The binder covers a largely helical surface on a SAM domain-containing protein from Rhizopus, where hydrophobic side chains lie between an acidic edge and a loop bearing aromatic residues.

Target sequence: MEEEFCCNCDSYSKHYEFEGKKQIEVFLDIHDLSQYYDTFINEGFDRILSLLDITESDLISLNVKRGHRRLLQRAIATVRGVPVSTPIIILPY

The binder is a nanobody (VHH), which starts as: QVQLVESGGGLVQAGGSLRLSCAASGRTSSNYARGWFRQAPGKEREFVAVVLRNRGSADYAHSVKGRFTISRDNAKNTVYLQMNSLKPEDTAVYYCAVLGFRGVQLGPQYWGQGTQVTVSS

Here is the predicted structure of the unmutated complex.
Amino acid sequence: MEEEFCCNCDSYSKHYEFEGKKQIEVFLDIHDLSQYYDTFINEGFDRILSLLDITESDLISLNVKRGHRRLLQRAIATVRGVPVSTPIIILPY
Amino acid sequence: QVQLVESGGGLVQAGGSLRLSCAASGRTSSNYARGWFRQAPGKEREFVAVVLRNRGSADYAHSVKGRFTISRDNAKNTVYLQMNSLKPEDTAVYYCAVLGFRGVQLGPQYWGQGTQVTVSS
């Protein structure tokens, strides 16, 4: 007896795959960071994989506001499996 | 944890319309991208529509574009699917979903229980 709840989240048709830009748009929307969509796309952060390695220095150069940088960095840590109870480390450079 | 409850399904003649609703319950301060999928008998569950939280940005499967409209009411944590010009091939169980990331992959994270839509010719 197969369960349809999340256990089979990959059992849907793959004929519709979200493009990288759409994945970035959804990711930013989930975290209320949609204002940075054009900035990220224009700088080539158009794949989630690329976004995972974005640095504090990158974000400063892209004029992402300090509080928004922390929110994004937490969101990325969550994608990497870091529990919310684990503080994120922000390198000064 | 999120619970999703669909409603509004039923039997309708071809060319008719139905409006599906999907109410979410759970923590109310966070919203996710919300979507509709459907599963016809003997077929895989397929994407129908997605709506983003901010600005109502939406996307649709090619087979429903122009006929279906997804919308959301953030105050009620409810997503709607307005289905117009229904065809017999739209017959399916319709599931609402919360979309998120499993690693780098965007996809459904939670499903509702589904609501049956039957379009007779």

Numbering runs sequentially along each chain, with no antibody scheme. All structures and outcomes here are computed predictions rather than measurements. Each trial alters the running best, which is initially the starting design.

## Trial 1

What happens on changing leucine 99 to methionine, glutamine 105 to histidine and proline 108 to valine? In the binder's CDR3 loop, Leu99 rests on target Phe18, Gln105 grazes target Gln23 and Pro108 lies against target Tyr12.

Predicted affinity is lower. Met99 keeps the Phe18 contact and His105 brushes target Glu17, but the binder shifts and Val108 scarcely reaches Tyr12. The framework also loses packing there, which may contribute.

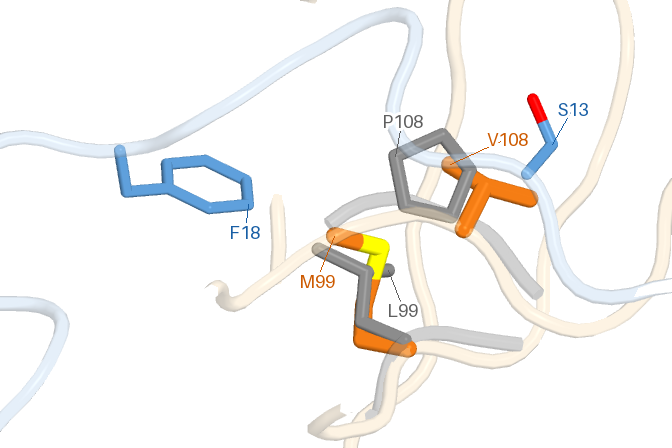
Proline 108 to valine and leucine 99 to methionine near target Ser13 and Phe18, with the old binder laid onto the new pose (old side chains gray, new orange, target residues blue). Throughout, dashed lines are the polar contacts of just the one model drawn; the discussion ignores those that don't recur across predictions.

## Trial 2

How does the design fare with leucine 52 to lysine, phenylalanine 101 to leucine and leucine 106 to lysine? Leu52 in CDR2 touches target Glu25, Val26 and Asp29. In CDR3, Phe101 sits among target Gln23, Val26, Phe27, Ile30 and Ile48, while Leu106 meets target Phe18, Gln23 and Val26.

It is a far poorer predicted binder and cannot be placed reliably. Burying charged lysines near Val26 is plausibly costly, though the smaller residue at 101 may also matter.

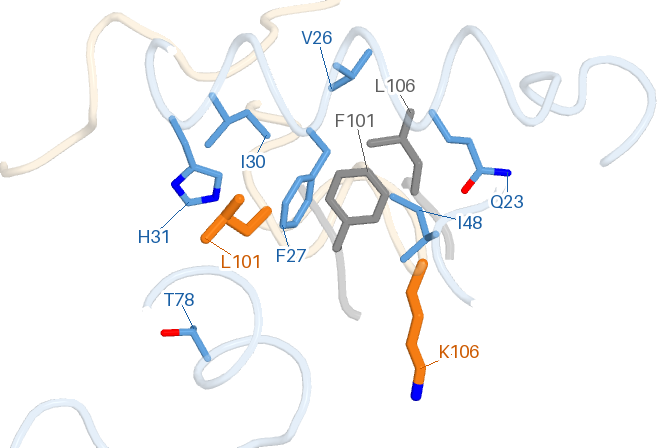
Phenylalanine 101 to leucine and leucine 106 to lysine, laid onto the earlier pose near target Gln23, Val26 and Phe27.

## Trial 3

What does leucine 99 to phenylalanine do alone, where the leucine leans on target Phe18?

It lowers predicted affinity. Phe99 still meets Phe18, but the binder moves and loses framework contacts with target Tyr12, Ser13 and Phe18. The bulkier ring may crowd this corner.

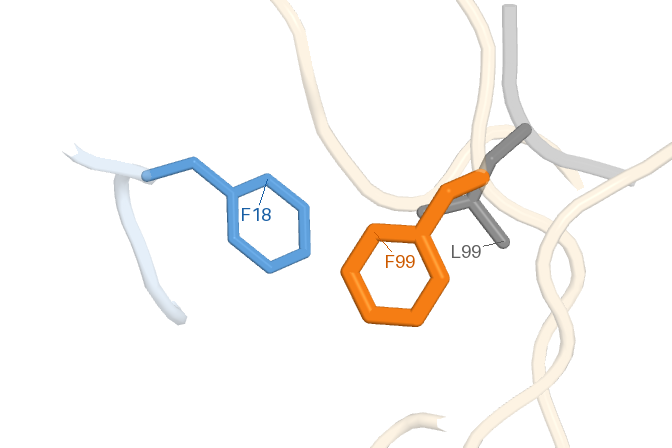
Leucine 99 to phenylalanine beside target Phe18.

## Trial 4

What about leucine 52 to valine, phenylalanine 101 to tryptophan and leucine 106 to valine? All three original side chains gather around target Val26.

Predicted affinity is much lower, and no dependable pose emerges. Since all three stay hydrophobic, size and shape probably matter here too.

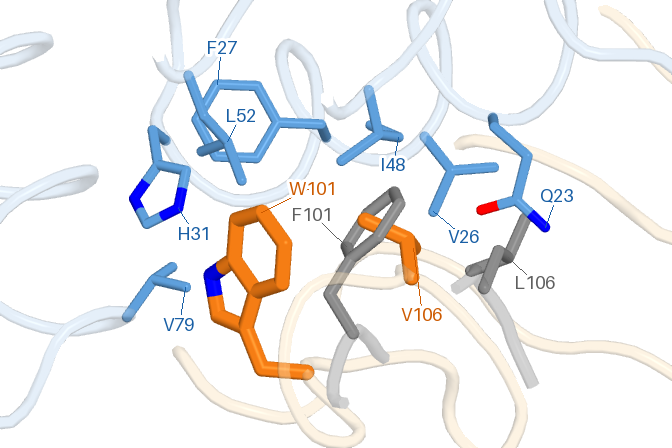
Phenylalanine 101 to tryptophan and leucine 106 to valine near target Val26, Phe27 and Ile48.

## Trial 5

What follows from phenylalanine 101 to leucine by itself? The ring spans the target's helical patch, including Val26, Phe27, Ile30 and Ile48.

The result is a much poorer predicted binder. Leu101 packs only against Ile30, and the shifted framework loses its backbone hydrogen bond to target Ser13. Leucine seems unable to replace the ring's broad face.

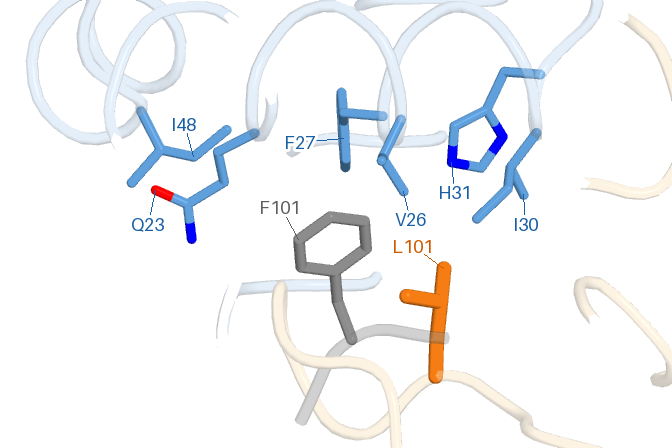
Phenylalanine 101 to leucine among target Val26, Phe27, Ile30 and Ile48.

## Trial 6

How does glutamine 109 to leucine fare? This CDR3 glutamine only skims target Cys6 and Cys9.

Predicted affinity is higher, and Leu109 joins the running best. It just brushes target Phe5, while binder Leu106 gains a backbone hydrogen bond to target Gln23 and some framework packing is lost. These contacts do not clearly explain the gain.

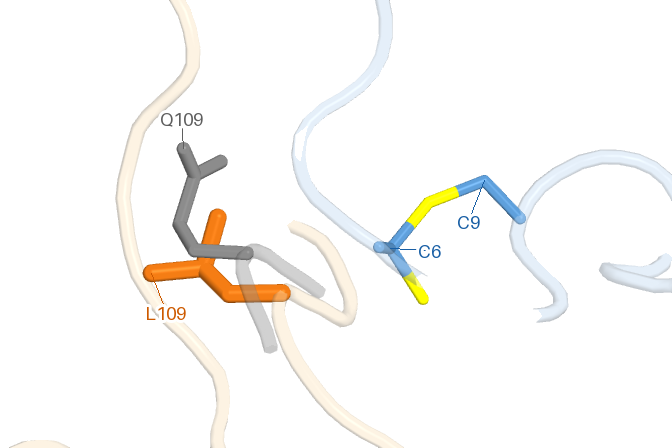
Glutamine 109 to leucine near target Cys6 and Cys9.

## Trial 7

What comes of asparagine 54 to serine with leucine 106 to isoleucine? Asn54 in CDR2 hydrogen-bonds through its backbone to target Asp29, and Leu106 nestles against target Phe18, Gln23 and Val26.

This is a far poorer predicted binder. Ser54 adds hydrogen bonds to target Asp29 and Ser34, while Ile106 keeps its packing partners but loses the backbone bond to Gln23. Isoleucine branches closer to the backbone, which may strain the loop.

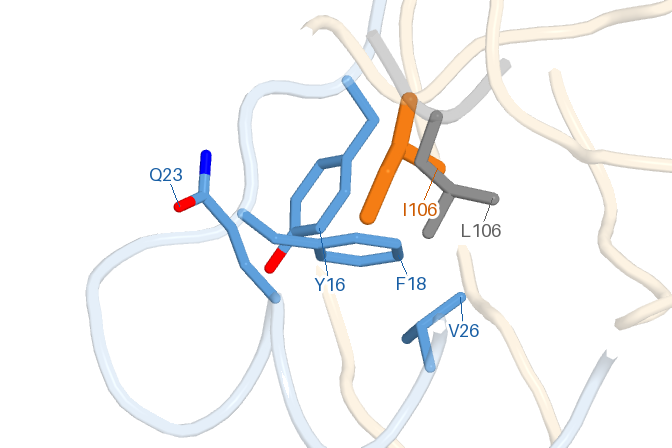
Leucine 106 to isoleucine near target Tyr16, Phe18, Gln23 and Val26.

## Trial 8

What if leucine 106 to isoleucine accompanies leucine 99 to phenylalanine? Both leucines touch target Phe18.

Predicted affinity falls sharply. In a shifted pose, Phe99 reaches target Tyr16 as well as Phe18, but binder Ile106 and Phe101 both leave target Gln23. Together the substitutions may unseat CDR3.

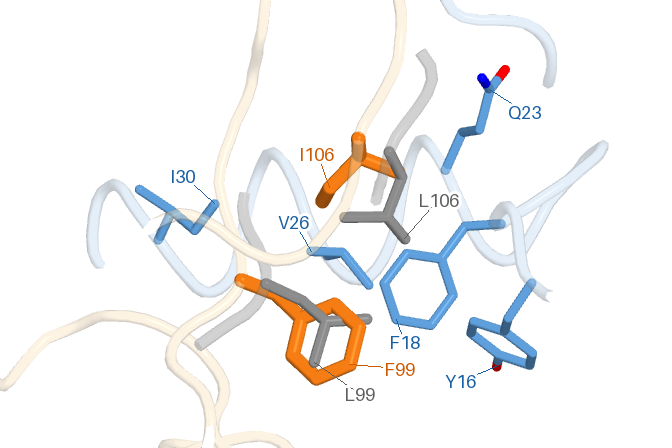
Leucine 106 to isoleucine and leucine 99 to phenylalanine near target Tyr16, Phe18 and Gln23.

## Trial 9

How do asparagine 31 to aspartate and leucine 106 to isoleucine combine? Asn31 in CDR1 grazes target Ile30, and Leu106 bridges target Phe18, Gln23 and Val26.

They make a much poorer predicted binder, with no trustworthy placement. Either added negative charge near the acidic edge or altered branching at 106 could be responsible.

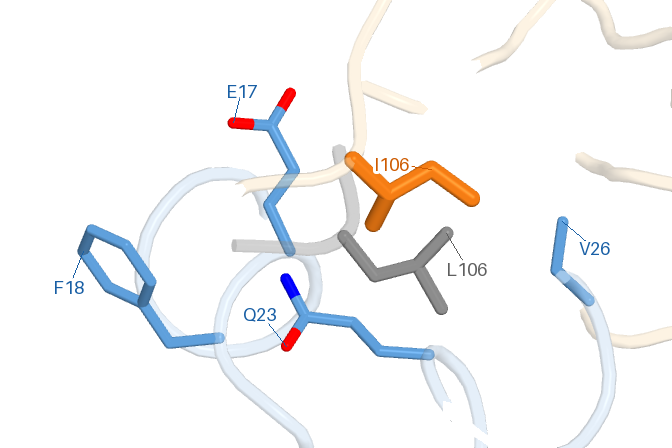
Leucine 106 to isoleucine near target Glu17, Phe18, Gln23 and Val26.

## Trial 10

What results from alanine 58 to threonine, valine 104 to threonine and leucine 106 to isoleucine? Ala58 skims target Lys22, Val104 rests on target Ile48, and Leu106 both packs against and hydrogen-bonds to target Gln23.

Predicted affinity is far lower. The threonines preserve their positions' contacts, but Ile106 lacks the backbone bond and binder Phe101 leaves Gln23. Isoleucine is the common suspect in these large losses, although it is not tested alone.

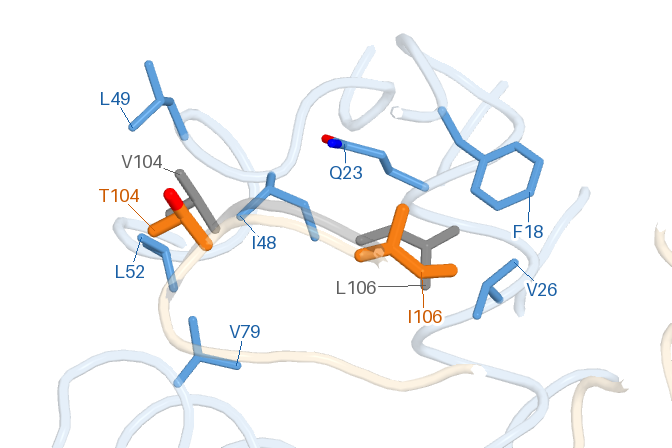
Leucine 106 to isoleucine and valine 104 to threonine near target Phe18, Gln23 and Ile48.

## Trial 11

What is the effect of tyrosine 32 to phenylalanine with glycine 100 to isoleucine? Binder Tyr32 lies against target Ile30, which Gly100 hardly reaches.

The variant is a far poorer predicted binder, and its pose is uncertain. CDR3 may need glycine's small size or flexibility, but the lost tyrosine hydroxyl could also count.

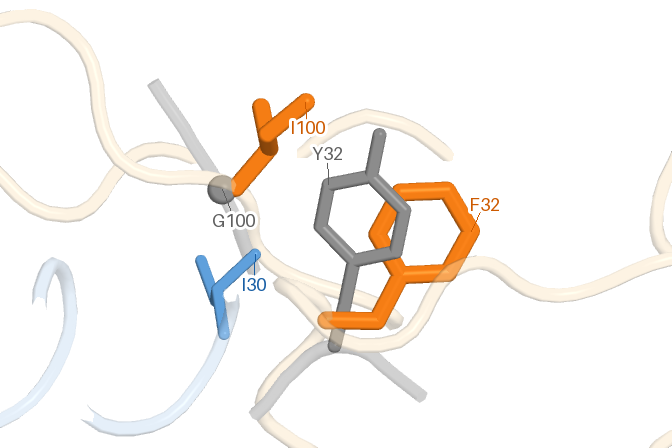
Tyrosine 32 to phenylalanine and glycine 100 to isoleucine, laid onto the earlier pose beside target Ile30.

## Trial 12

Where do alanine 33 to proline, leucine 99 to phenylalanine and valine 104 to threonine lead? Ala33 in CDR1 brushes target Val26, Leu99 contacts target Phe18, and Val104 contacts target Ile48.

They give a better predicted binder, and all three are carried forward. Pro33 packs against target Val26 and Ile30, the other two keep their partners, and framework packing returns at target Tyr12 and Ser13. Proline's added hydrophobic contact may help, but its share is not isolated. Phe99 alone lowers predicted affinity in trial 3, so context may matter.

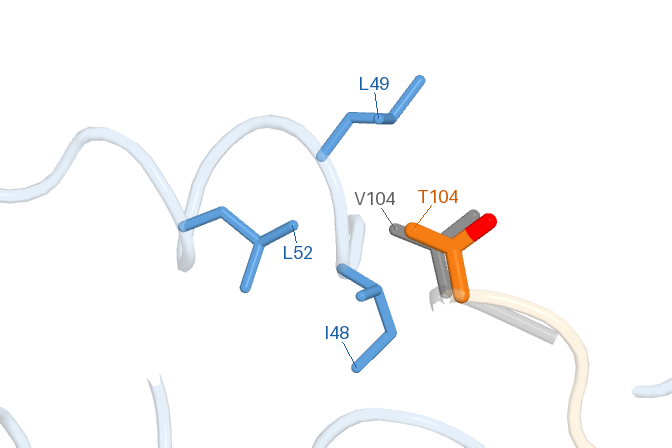
Valine 104 to threonine near target Ile48, Leu49 and Leu52.

## Trial 13

What do serine 29 to leucine and leucine 109 to tyrosine bring? Binder Ser29 has no lasting target contact, and Leu109 now grazes target Cys6 and Cys9.

Predicted affinity is much lower. Leu29 finds no steady partner and Tyr109 settles on target Phe5, while contacts elsewhere with target Ser13, Phe18 and Val26 are lost. The new peripheral contact may come at the centre's expense.

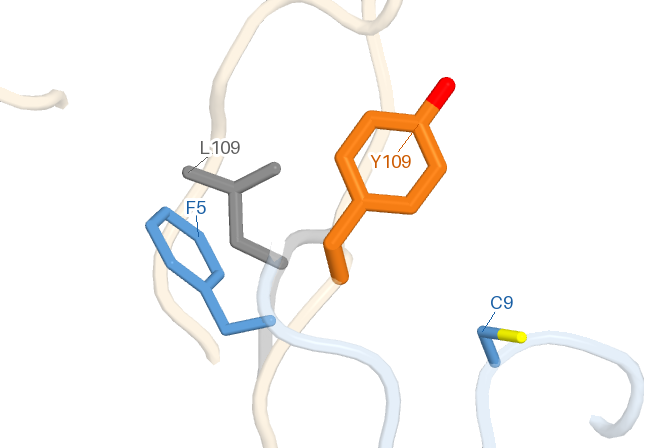
Leucine 109 to tyrosine near target Phe5 and Cys9.

## Trial 14

How does phenylalanine 101 to methionine turn out? The ring still contacts target Gln23, Val26, Phe27, Ile30 and Ile48.

Methionine makes a poorer predicted binder. The pose moves, and Met101 lies against target Ile48 and Val79, away from the ring's other partners. Like leucine, it apparently cannot fill the same space.

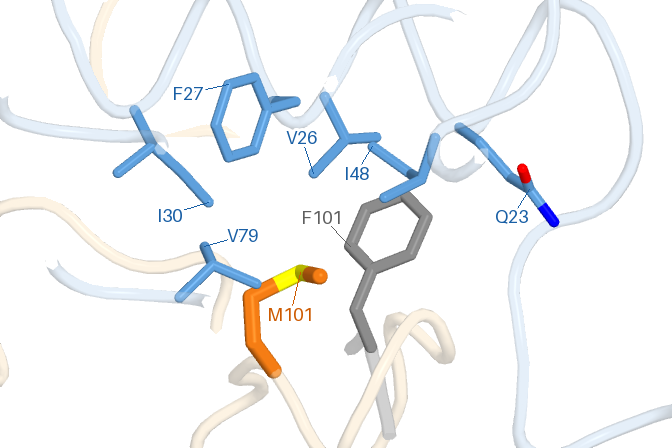
Phenylalanine 101 to methionine among target Val26, Phe27, Ile48 and Val79.

## Trial 15

What happens with serine 29 to arginine, phenylalanine 101 to leucine and leucine 106 to valine? Binder Ser29 lacks a steady partner, whereas Phe101 and Leu106 share target Gln23 and Val26.

Predicted affinity drops steeply. Arg29 stays unengaged, and Val106 keeps its packing and adds a backbone hydrogen bond to target Phe18, but Leu101 packs only against target Phe27 in a shifted pose. Given trial 5, losing the ring is a likely cause.

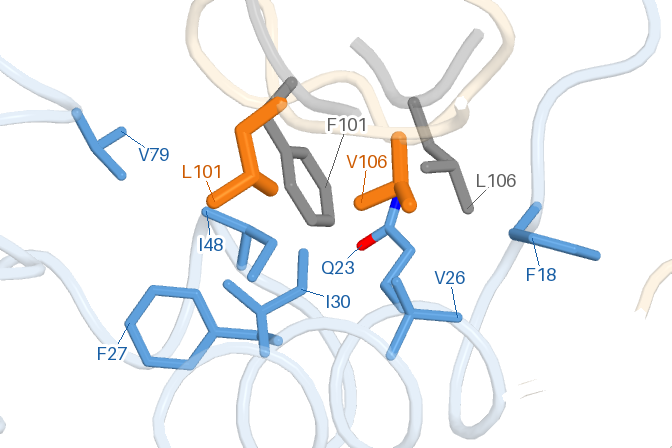
Leucine 106 to valine and phenylalanine 101 to leucine near target Phe18, Val26 and Phe27.

## Trial 16

What follows from arginine 53 to tyrosine with asparagine 54 to serine? In CDR2, Arg53 forms salt bridges with target Asp29 and Asp32 and hydrogen-bonds to Asp29, while Asn54 now only skims target Asp29 and Ser34.

Predicted affinity is higher, and both substitutions enter the running best. Tyr53 lies against Asp29, and Ser54 hydrogen-bonds to it through backbone and side chain. As the pose shifts, binder Asn31 and Phe47 gain hydrogen bonds to the target backbone at Asp29 and Ser13, respectively. This network may outweigh the lost salt bridges, though neither substitution can be credited alone.

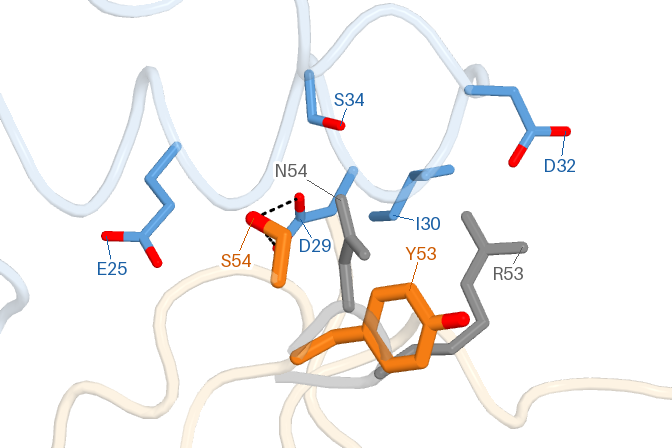
Arginine 53 to tyrosine and asparagine 54 to serine near target Asp29, Asp32 and Ser34.

## What the predictions favor

The overall best design carries Pro33, Tyr53, Ser54, Phe99, Thr104 and Leu109. It is a far better predicted binder than the start, with a confidently modelled interface.

Final sequence: QVQLVESGGGLVQAGGSLRLSCAASGRTSSNYPRGWFRQAPGKEREFVAVVLYSRGSADYAHSVKGRFTISRDNAKNTVYLQMNSLKPEDTAVYYCAVFGFRGTQLGPLYWGQGTQVTVSS

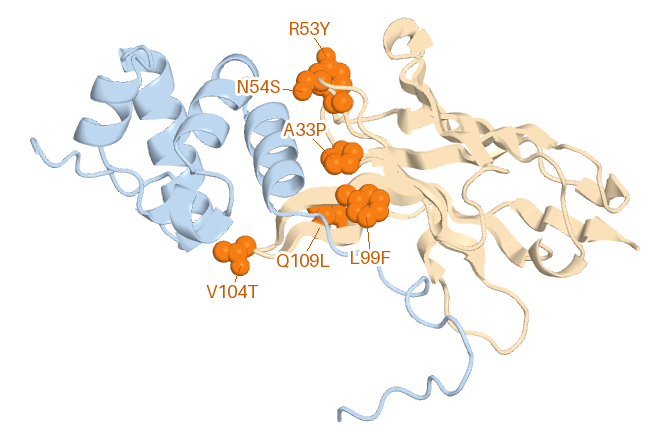
The final complex, with the target pale blue, the binder pale orange and side chains that differ from the start as orange spheres.

The predictions favor a closely fitted hydrophobic centre: phenylalanine at binder position 101 against target Val26, Phe27, Ile30 and Ile48, and leucine at 106 against target Phe18, Gln23 and Val26. Binder Pro33, Leu52 and Phe99 extend the cover over Phe18, while Phe47, Val50 and Asp59 hold target Tyr16.

At the acidic edge, they favor hydrogen-bond donors, with binder Asn31 and Ser54 meeting target Asp29, and binder Ser57 meeting target Glu25. Binder Arg55 pairs with target Asp38, but position 53 need not be charged.

They disfavor leucine or methionine at 101. With less certainty, because these substitutions come in combinations, they also argue against tryptophan at 101, lysine or valine at 52, bulk at 100, and isoleucine, valine or lysine at 106.